Researcher: The target is isoform 2 of carbonyl reductase [NADPH] 1 from Boreoeutheria, possibly just one domain. The site is a largely hydrophobic helical face with neighboring strands and loops, and the binder is a two-helix, 63-residue miniprotein.

Target: MSSGIHVALVTGGNKGIGLAIVRDLCRLFSGDVVLTARDVTRGQAAVQQLQAEGLSPRFHQLDIDDLQSIRALRDFLRKEYGGLDVLVNNAGIAFKVADPTPFHIQAEVTMKTNFFGTRDVCTELLPLIKPQASCVLSAWSCLSQNPSGGKSKPLAWFTEMSIICRCLTLGPF

Starting binder: NRRRRIVKNFFEEMDEAMEYFYEWAVDEFEDDGDDEFLERFVKKFKEYYEEFLEWQEEELKKF

Modelled complex:
Amino acid sequence: MSSGIHVALVTGGNKGIGLAIVRDLCRLFSGDVVLTARDVTRGQAAVQQLQAEGLSPRFHQLDIDDLQSIRALRDFLRKEYGGLDVLVNNAGIAFKVADPTPFHIQAEVTMKTNFFGTRDVCTELLPLIKPQASCVLSAWSCLSQNPSGGKSKPLAWFTEMSIICRCLTLGPF
Amino acid sequence: NRRRRIVKNFFEEMDEAMEYFYEWAVDEFEDDGDDEFLERFVKKFKEYYEEFLEWQEEELKKF
Repeated sequence: MSSGIHVALVTGGNKGIGLAIVRDLCRLFSGDVVLTARDVTRGQAAVQQLQAEGLSPRFHQLDIDDLQSIRALRDFLRKEYGGLDVLVNNAGIAFKVADPTPFHIQAEVTMKTNFFGTRDVCTELLPLIKPQASCVLSAWSCLSQNPSGGKSKPLAWFTEMSIICRCLTLGPF
Repeated sequence: NRRRRIVKNFFEEMDEAMEYFYEWAVDEFEDDGDDEFLERFVKKFKEYYEEFLEWQEEELKKF
């Protein structure tokens, strides 16, 4: 019967857009919402913040650069829920505009972490997607705030509402 | 087929994000006049993008 509980997972859910997505899912999604974060302390603090708002997310640690961390999450989802209904790929890094790190390093680190980390998460978690799953989404699209796509940083993202609307329109969710 | 469609749509989103990242990075290298790093980035990005396309194809076979 554990496989009858619906579950939504947000990578990088402890701050920013990820936290906003978790908050909205807690209000709109009829199953459990799992907030994930690389840092356990920050993730637990984010859960406490949402609990103070009357919401009940669950927490699980996830570092998308750590295959053992990803596999632990996979096993948790399989055991507790029999799979996964919603996956929001939000985890990633962004360098601030004025960051002194040389640009070629910023590009390399961004590419490795955001794309290959998300690839590894997908490799382990996509097999868990339930037949009645609602959606798998990326929150780190570069298209959000500058439609021209010019000089904006690549992590300018979908608005929280756009992501939730896409989840809600894809299925019985 | 529903799961396959959902995964395929997500892969299309990844492709768009990677292409946008590429365009942004190339613009930054050209603005800075870093021809050596531009050539290195373009080569490495092409290798990674090909690897991603192969990975996507293999993942879709599972559905």

Modeller: All structures and outcomes here are computed predictions, not laboratory measurements.

Researcher: The first trial makes E13A/W55L in the binder. E13 hydrogen-bonds to the target's S138 backbone and forms a salt bridge with R166. W55 packs against target R119 and C122 and hydrogen-bonds to T123.

Modeller: Predicted binding is far weaker, with no reliable placement of the binder. Both substitutions remove polar links, and leucine covers less surface, so either could be responsible. The starting design remains the current lead.

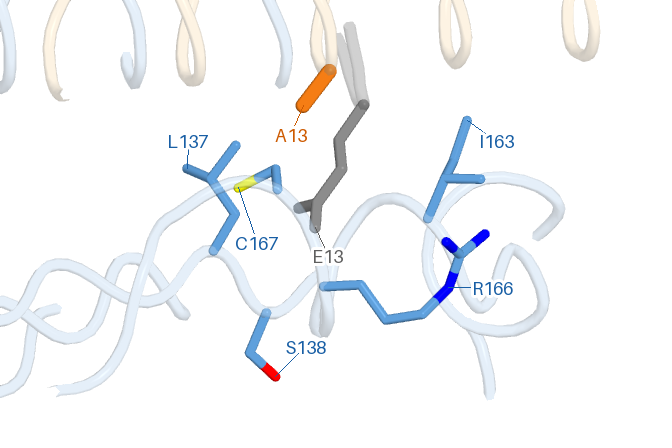
E13A near target S138 and R166, with the old side chain gray, the new one orange and target residues blue. In every panel, a dashed line is a polar contact in that particular model; the description keeps to bonds found in a majority of the models.

Researcher: What about I6W/E51G? I6 lies against target S134, C135 and V136, and E51 pairs with target R119.

Modeller: The modelled interaction is about the same, so neither is kept. W6 trades target V136 for L170, while G51 makes no lasting contact. The salt bridge may be dispensable, or tryptophan may offset its loss.

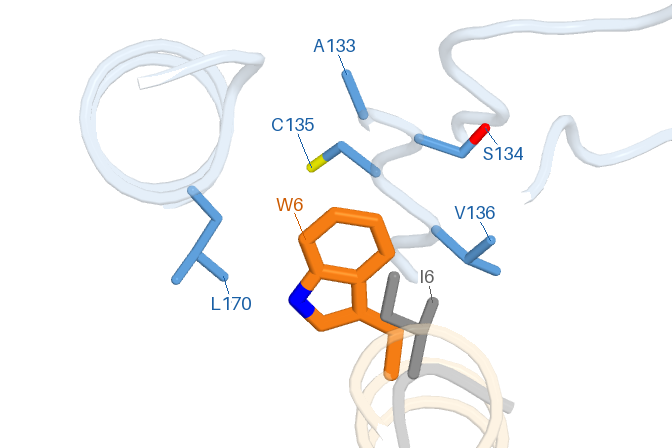
I6W beside target S134, C135, V136 and L170.

Researcher: And V7D/F52M? V7 touches target L126, and F52 sits against target F115, F116 and R119.

Modeller: The pair is predicted to be severely damaging and is dropped. No dependable complex emerges. Burying aspartate against leucine is probably costly, though losing the aromatic ring may also matter.

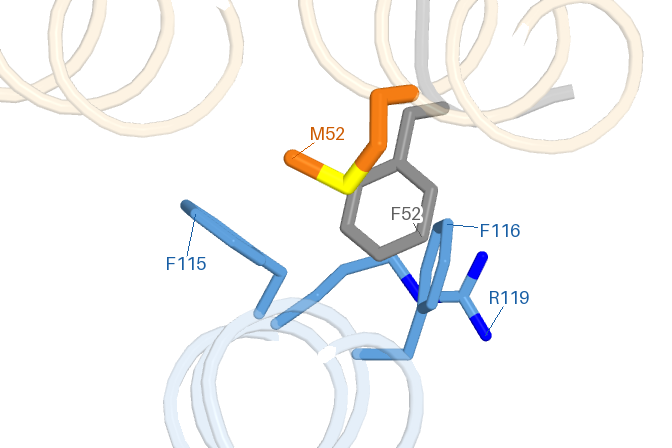
F52M with target F115, F116 and R119.

Researcher: I6Y/F52N changes I6, on the target's S134–V136 strand, and F52, on its F115 patch.

Modeller: The modelled interaction gets weaker, and the current lead stays. Y6 hydrogen-bonds to the backbone of target S134 and L170, but N52 has no persistent contact. Lost hydrophobic packing at 52 plausibly outweighs those bonds, though neither substitution is tested alone.

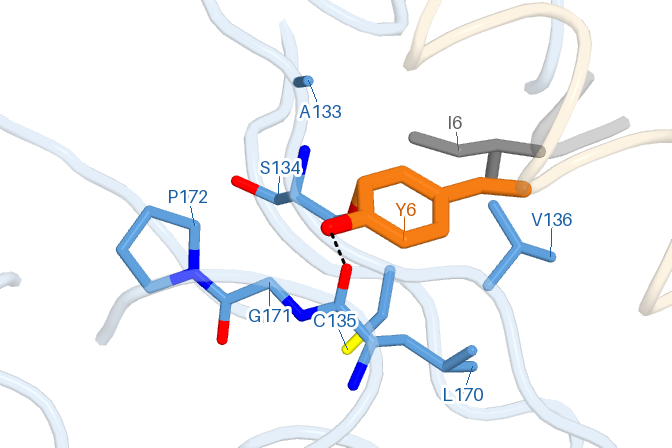
I6Y near target A133, S134, C135 and L170.

Researcher: What of R3A/F41L? R3 runs along target I129, K130 and P131, hydrogen-bonding to the I129 backbone. F41 covers target A107 and M111.

Modeller: This is expected to reduce affinity and is set aside. A3 only grazes the loop, L41 only brushes target A107, and binder E13 loses its backbone bond. Both replacements seem too short to reach their partners.

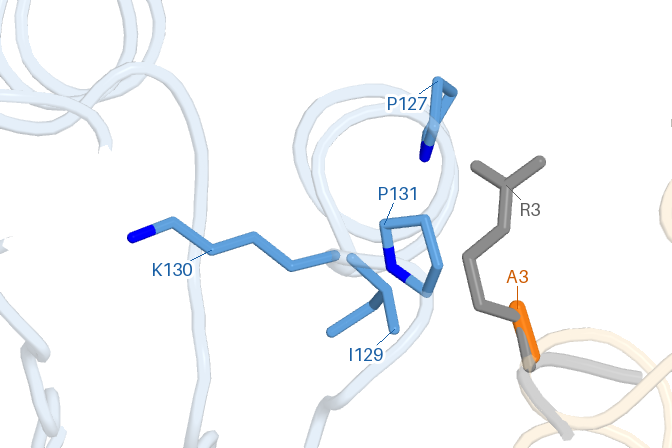
R3A beside target I129, K130 and P131.

Researcher: How does M18A fare? M18 rests on target F115.

Modeller: It is predicted to be tolerated, without displacing the current lead. Alanine still touches target F115, suggesting that a long side chain is unnecessary here.

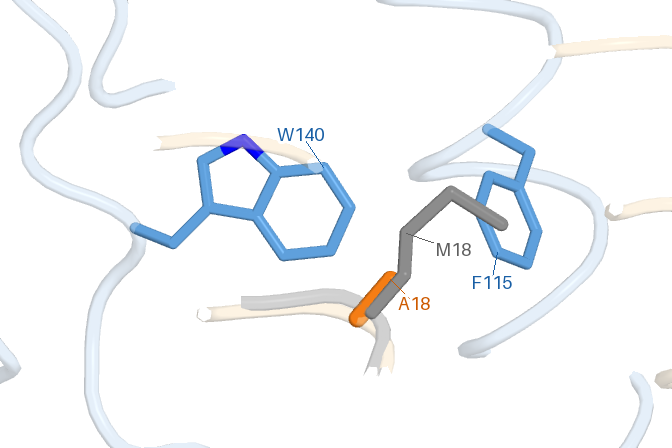
M18A with target F115 and W140.

Researcher: Consider A17W/W55D. A17 faces target W140, and W55 contacts target R119, C122 and T123.

Modeller: Predicted binding is much weaker, the binder has no convincing position, and both are discarded. Tryptophan may crowd a space that fits alanine, while aspartate gives up W55's broad packing surface.

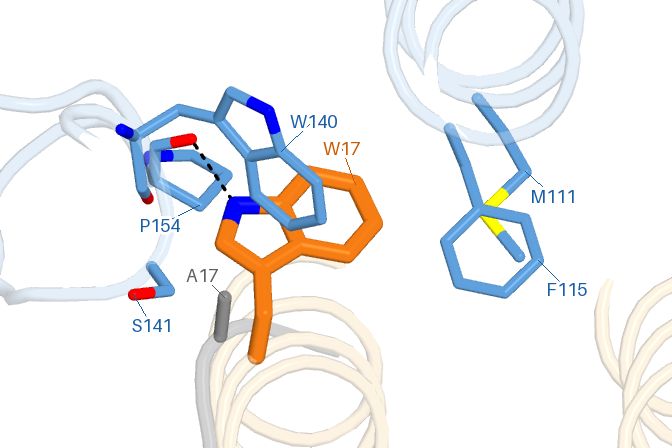
A17W near target F115 and W140.

Researcher: Next is F10L/W24Y. F10 touches target N89, C122 and V136 through S138. W24 packs on target F103, K153 and P154 and hydrogen-bonds to the S152 backbone.

Modeller: The modelled interaction gets stronger, making this the current lead. L10 keeps target V136 through S138, leaves N89 and C122, and picks up L126. Y24 touches target F103 and P147. Smaller side chains may settle more easily here, but the credit cannot be divided.

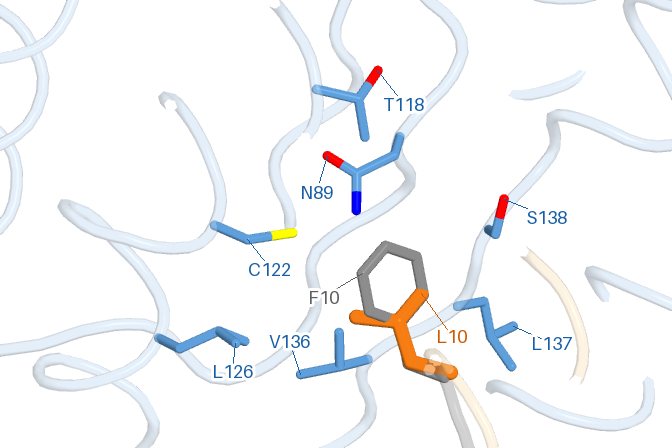
F10L among target N89, C122, L126, V136 and L137.

Researcher: What does E59M do? E59 only skims target C122, T123 and L126.

Modeller: It is expected to enhance affinity and joins the current lead. M59 packs against target T123 and L126, and binder Y24 gains target K153. A flexible, nonpolar chain probably suits the leucine surface better than a carboxylate.

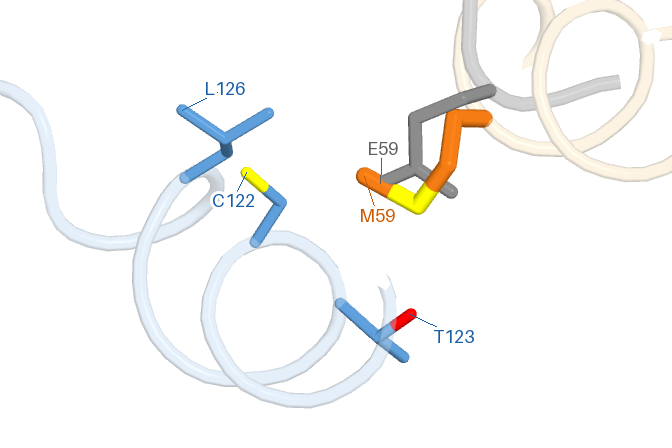
E59M with target C122, T123 and L126.

Researcher: And F63W? The binder's terminal F63 lies on target L126 and P127.

Modeller: Predicted binding is weaker, so phenylalanine stays. W63 has the same partners, but binder F11 loses target L126. The larger ring may disturb the packing around that shared leucine.

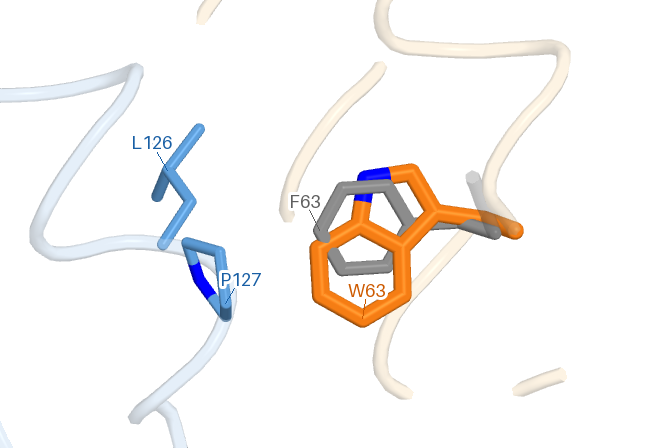
F63W against target L126 and P127.

Researcher: What about K44R? In the current lead, K44 packs against target E108.

Modeller: The modelled interaction is essentially unchanged, and lysine is retained. R44 forms a salt bridge with target E108, and binder Y48 hydrogen-bonds to it too. These links may gain little because they compete with water.

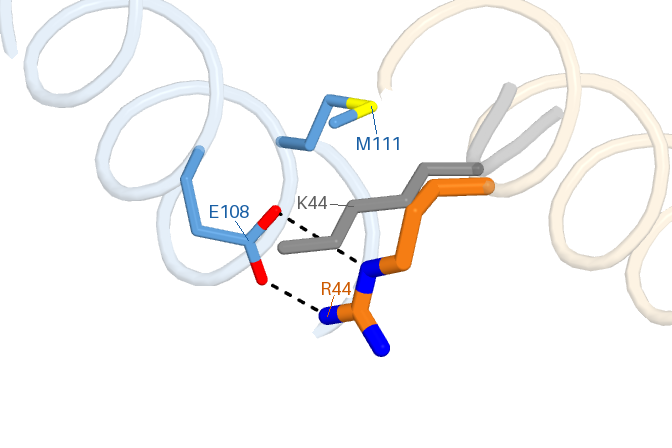
K44R near target E108 and M111.

Researcher: Take F37T/W55E. F37 packs on target H104, and W55 on target R119 and C122, with its bond to T123.

Modeller: This is predicted to be highly damaging, leaving no trustworthy pose, and is not adopted. Leucine, aspartate and glutamate at 55 all accompany such a collapse. That points to the tryptophan as an anchor, although each comes with another substitution.

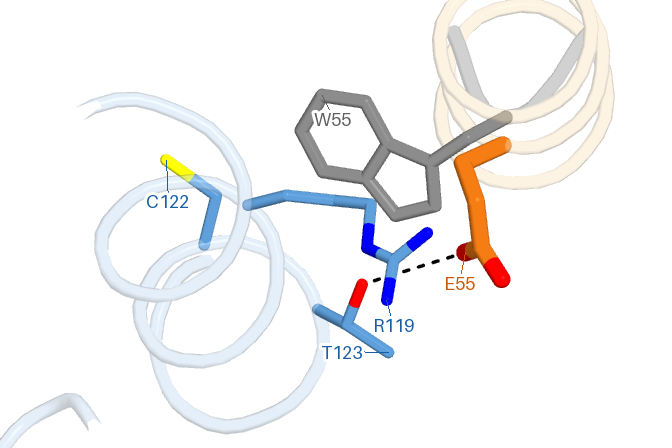
W55E with target R119, C122 and T123.

Researcher: How about I6V/F45W? I6 now touches target V136, and F45 touches target M111.

Modeller: They are predicted to be tolerated, with no gain to carry forward. Each keeps its partner, suggesting some latitude in hydrophobic size at both positions.

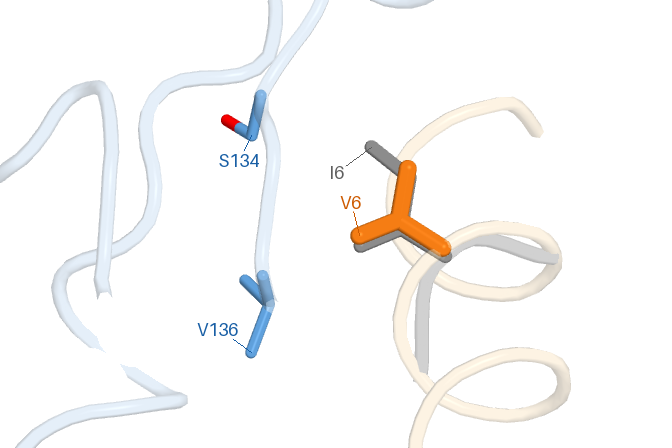
I6V beside target S134 and V136.

Researcher: And M14H? M14 sits against target T118 and W140.

Modeller: The modelled interaction gets weaker, so methionine remains. H14 keeps target T118 but loses W140. A rigid, polar ring probably fits this space less well than a pliable nonpolar chain.

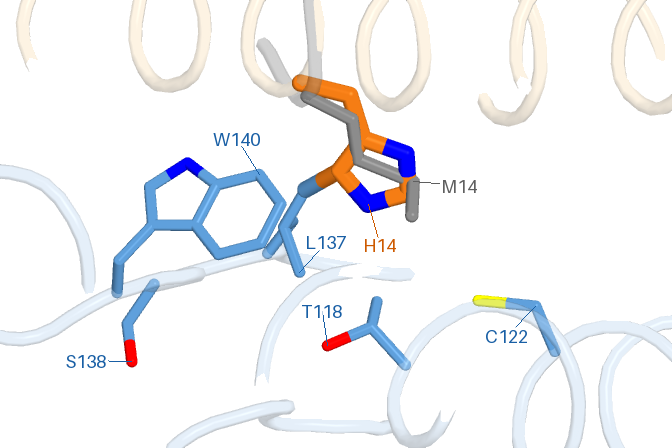
M14H near target T118 and W140.

Researcher: What happens with R2H/E28K? R2 hydrogen-bonds to the backbone of target L170, and E28 lies against target F103.

Modeller: The pair is predicted to be advantageous and enters the current lead. H2 packs on target P131 and Q132 and hydrogen-bonds to the P131 backbone, while K28 stays on F103. Binder E13 shifts its backbone bond from target S138 to L137. The first helix may be better seated, but neither substitution is isolated.

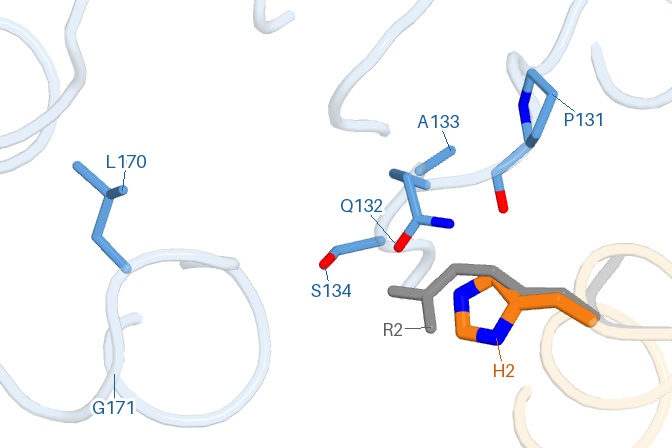
R2H with target P131, Q132 and L170.

Researcher: What about F37W, where F37 rests on target H104?

Modeller: Predicted binding is about the same, and F37 stays. W37 also packs on target H104, so the extra ring apparently adds little.

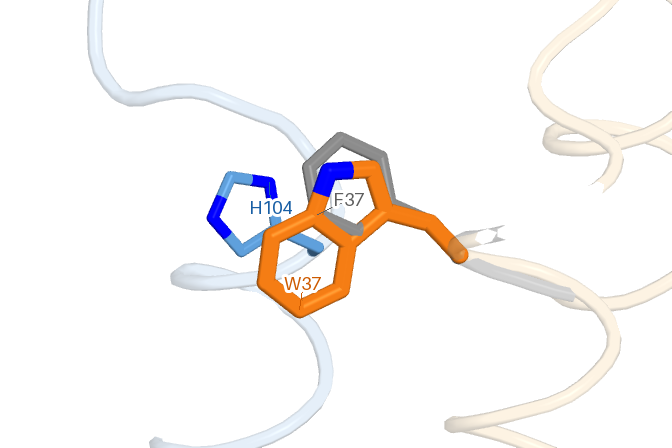
F37W against target H104.

Researcher: Which design is best overall?

Modeller: The one carrying R2H/F10L/W24Y/E28K/E59M. Its predicted binding is far stronger than the starting design's, and its interface is modelled with confidence.

Final binder: NHRRRIVKNLFEEMDEAMEYFYEYAVDKFEDDGDDEFLERFVKKFKEYYEEFLEWQEEMLKKF

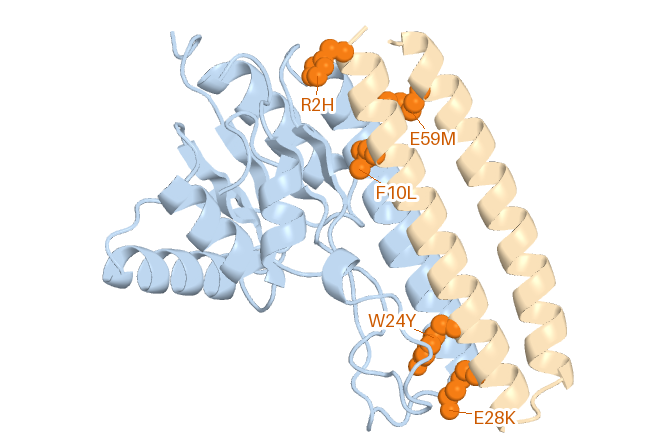
The final complex, with the target pale blue, the binder pale orange and side chains that differ from the start as orange spheres.

Researcher: What does this target want from a binder?

Modeller: The predictions favor a continuous hydrophobic face with side chains sized to fit. Binder V7, L10, F11, M59 and F63 surround target L126, while M14 and the small A17 meet target W140. Aromatics at binder 21, 41, 45, 48 and 52 cover the target's A107–F116 stretch, and W55 combines packing with a hydrogen bond to target T123.

At the edges, the favored design has H2 and R3 bonding to the target's loop backbone, E13 paired with target R166, and Y24 and K28 on target F103. Binder positions 6, 18, 37, 44 and 45 appear more forgiving.

The predictions argue against histidine at 14 and tryptophan at 63. On the less direct evidence of paired substitutions, they also disfavor replacing W55, shrinking R3, E13, F41 or F52, putting a charge at 7, or adding bulk at 17.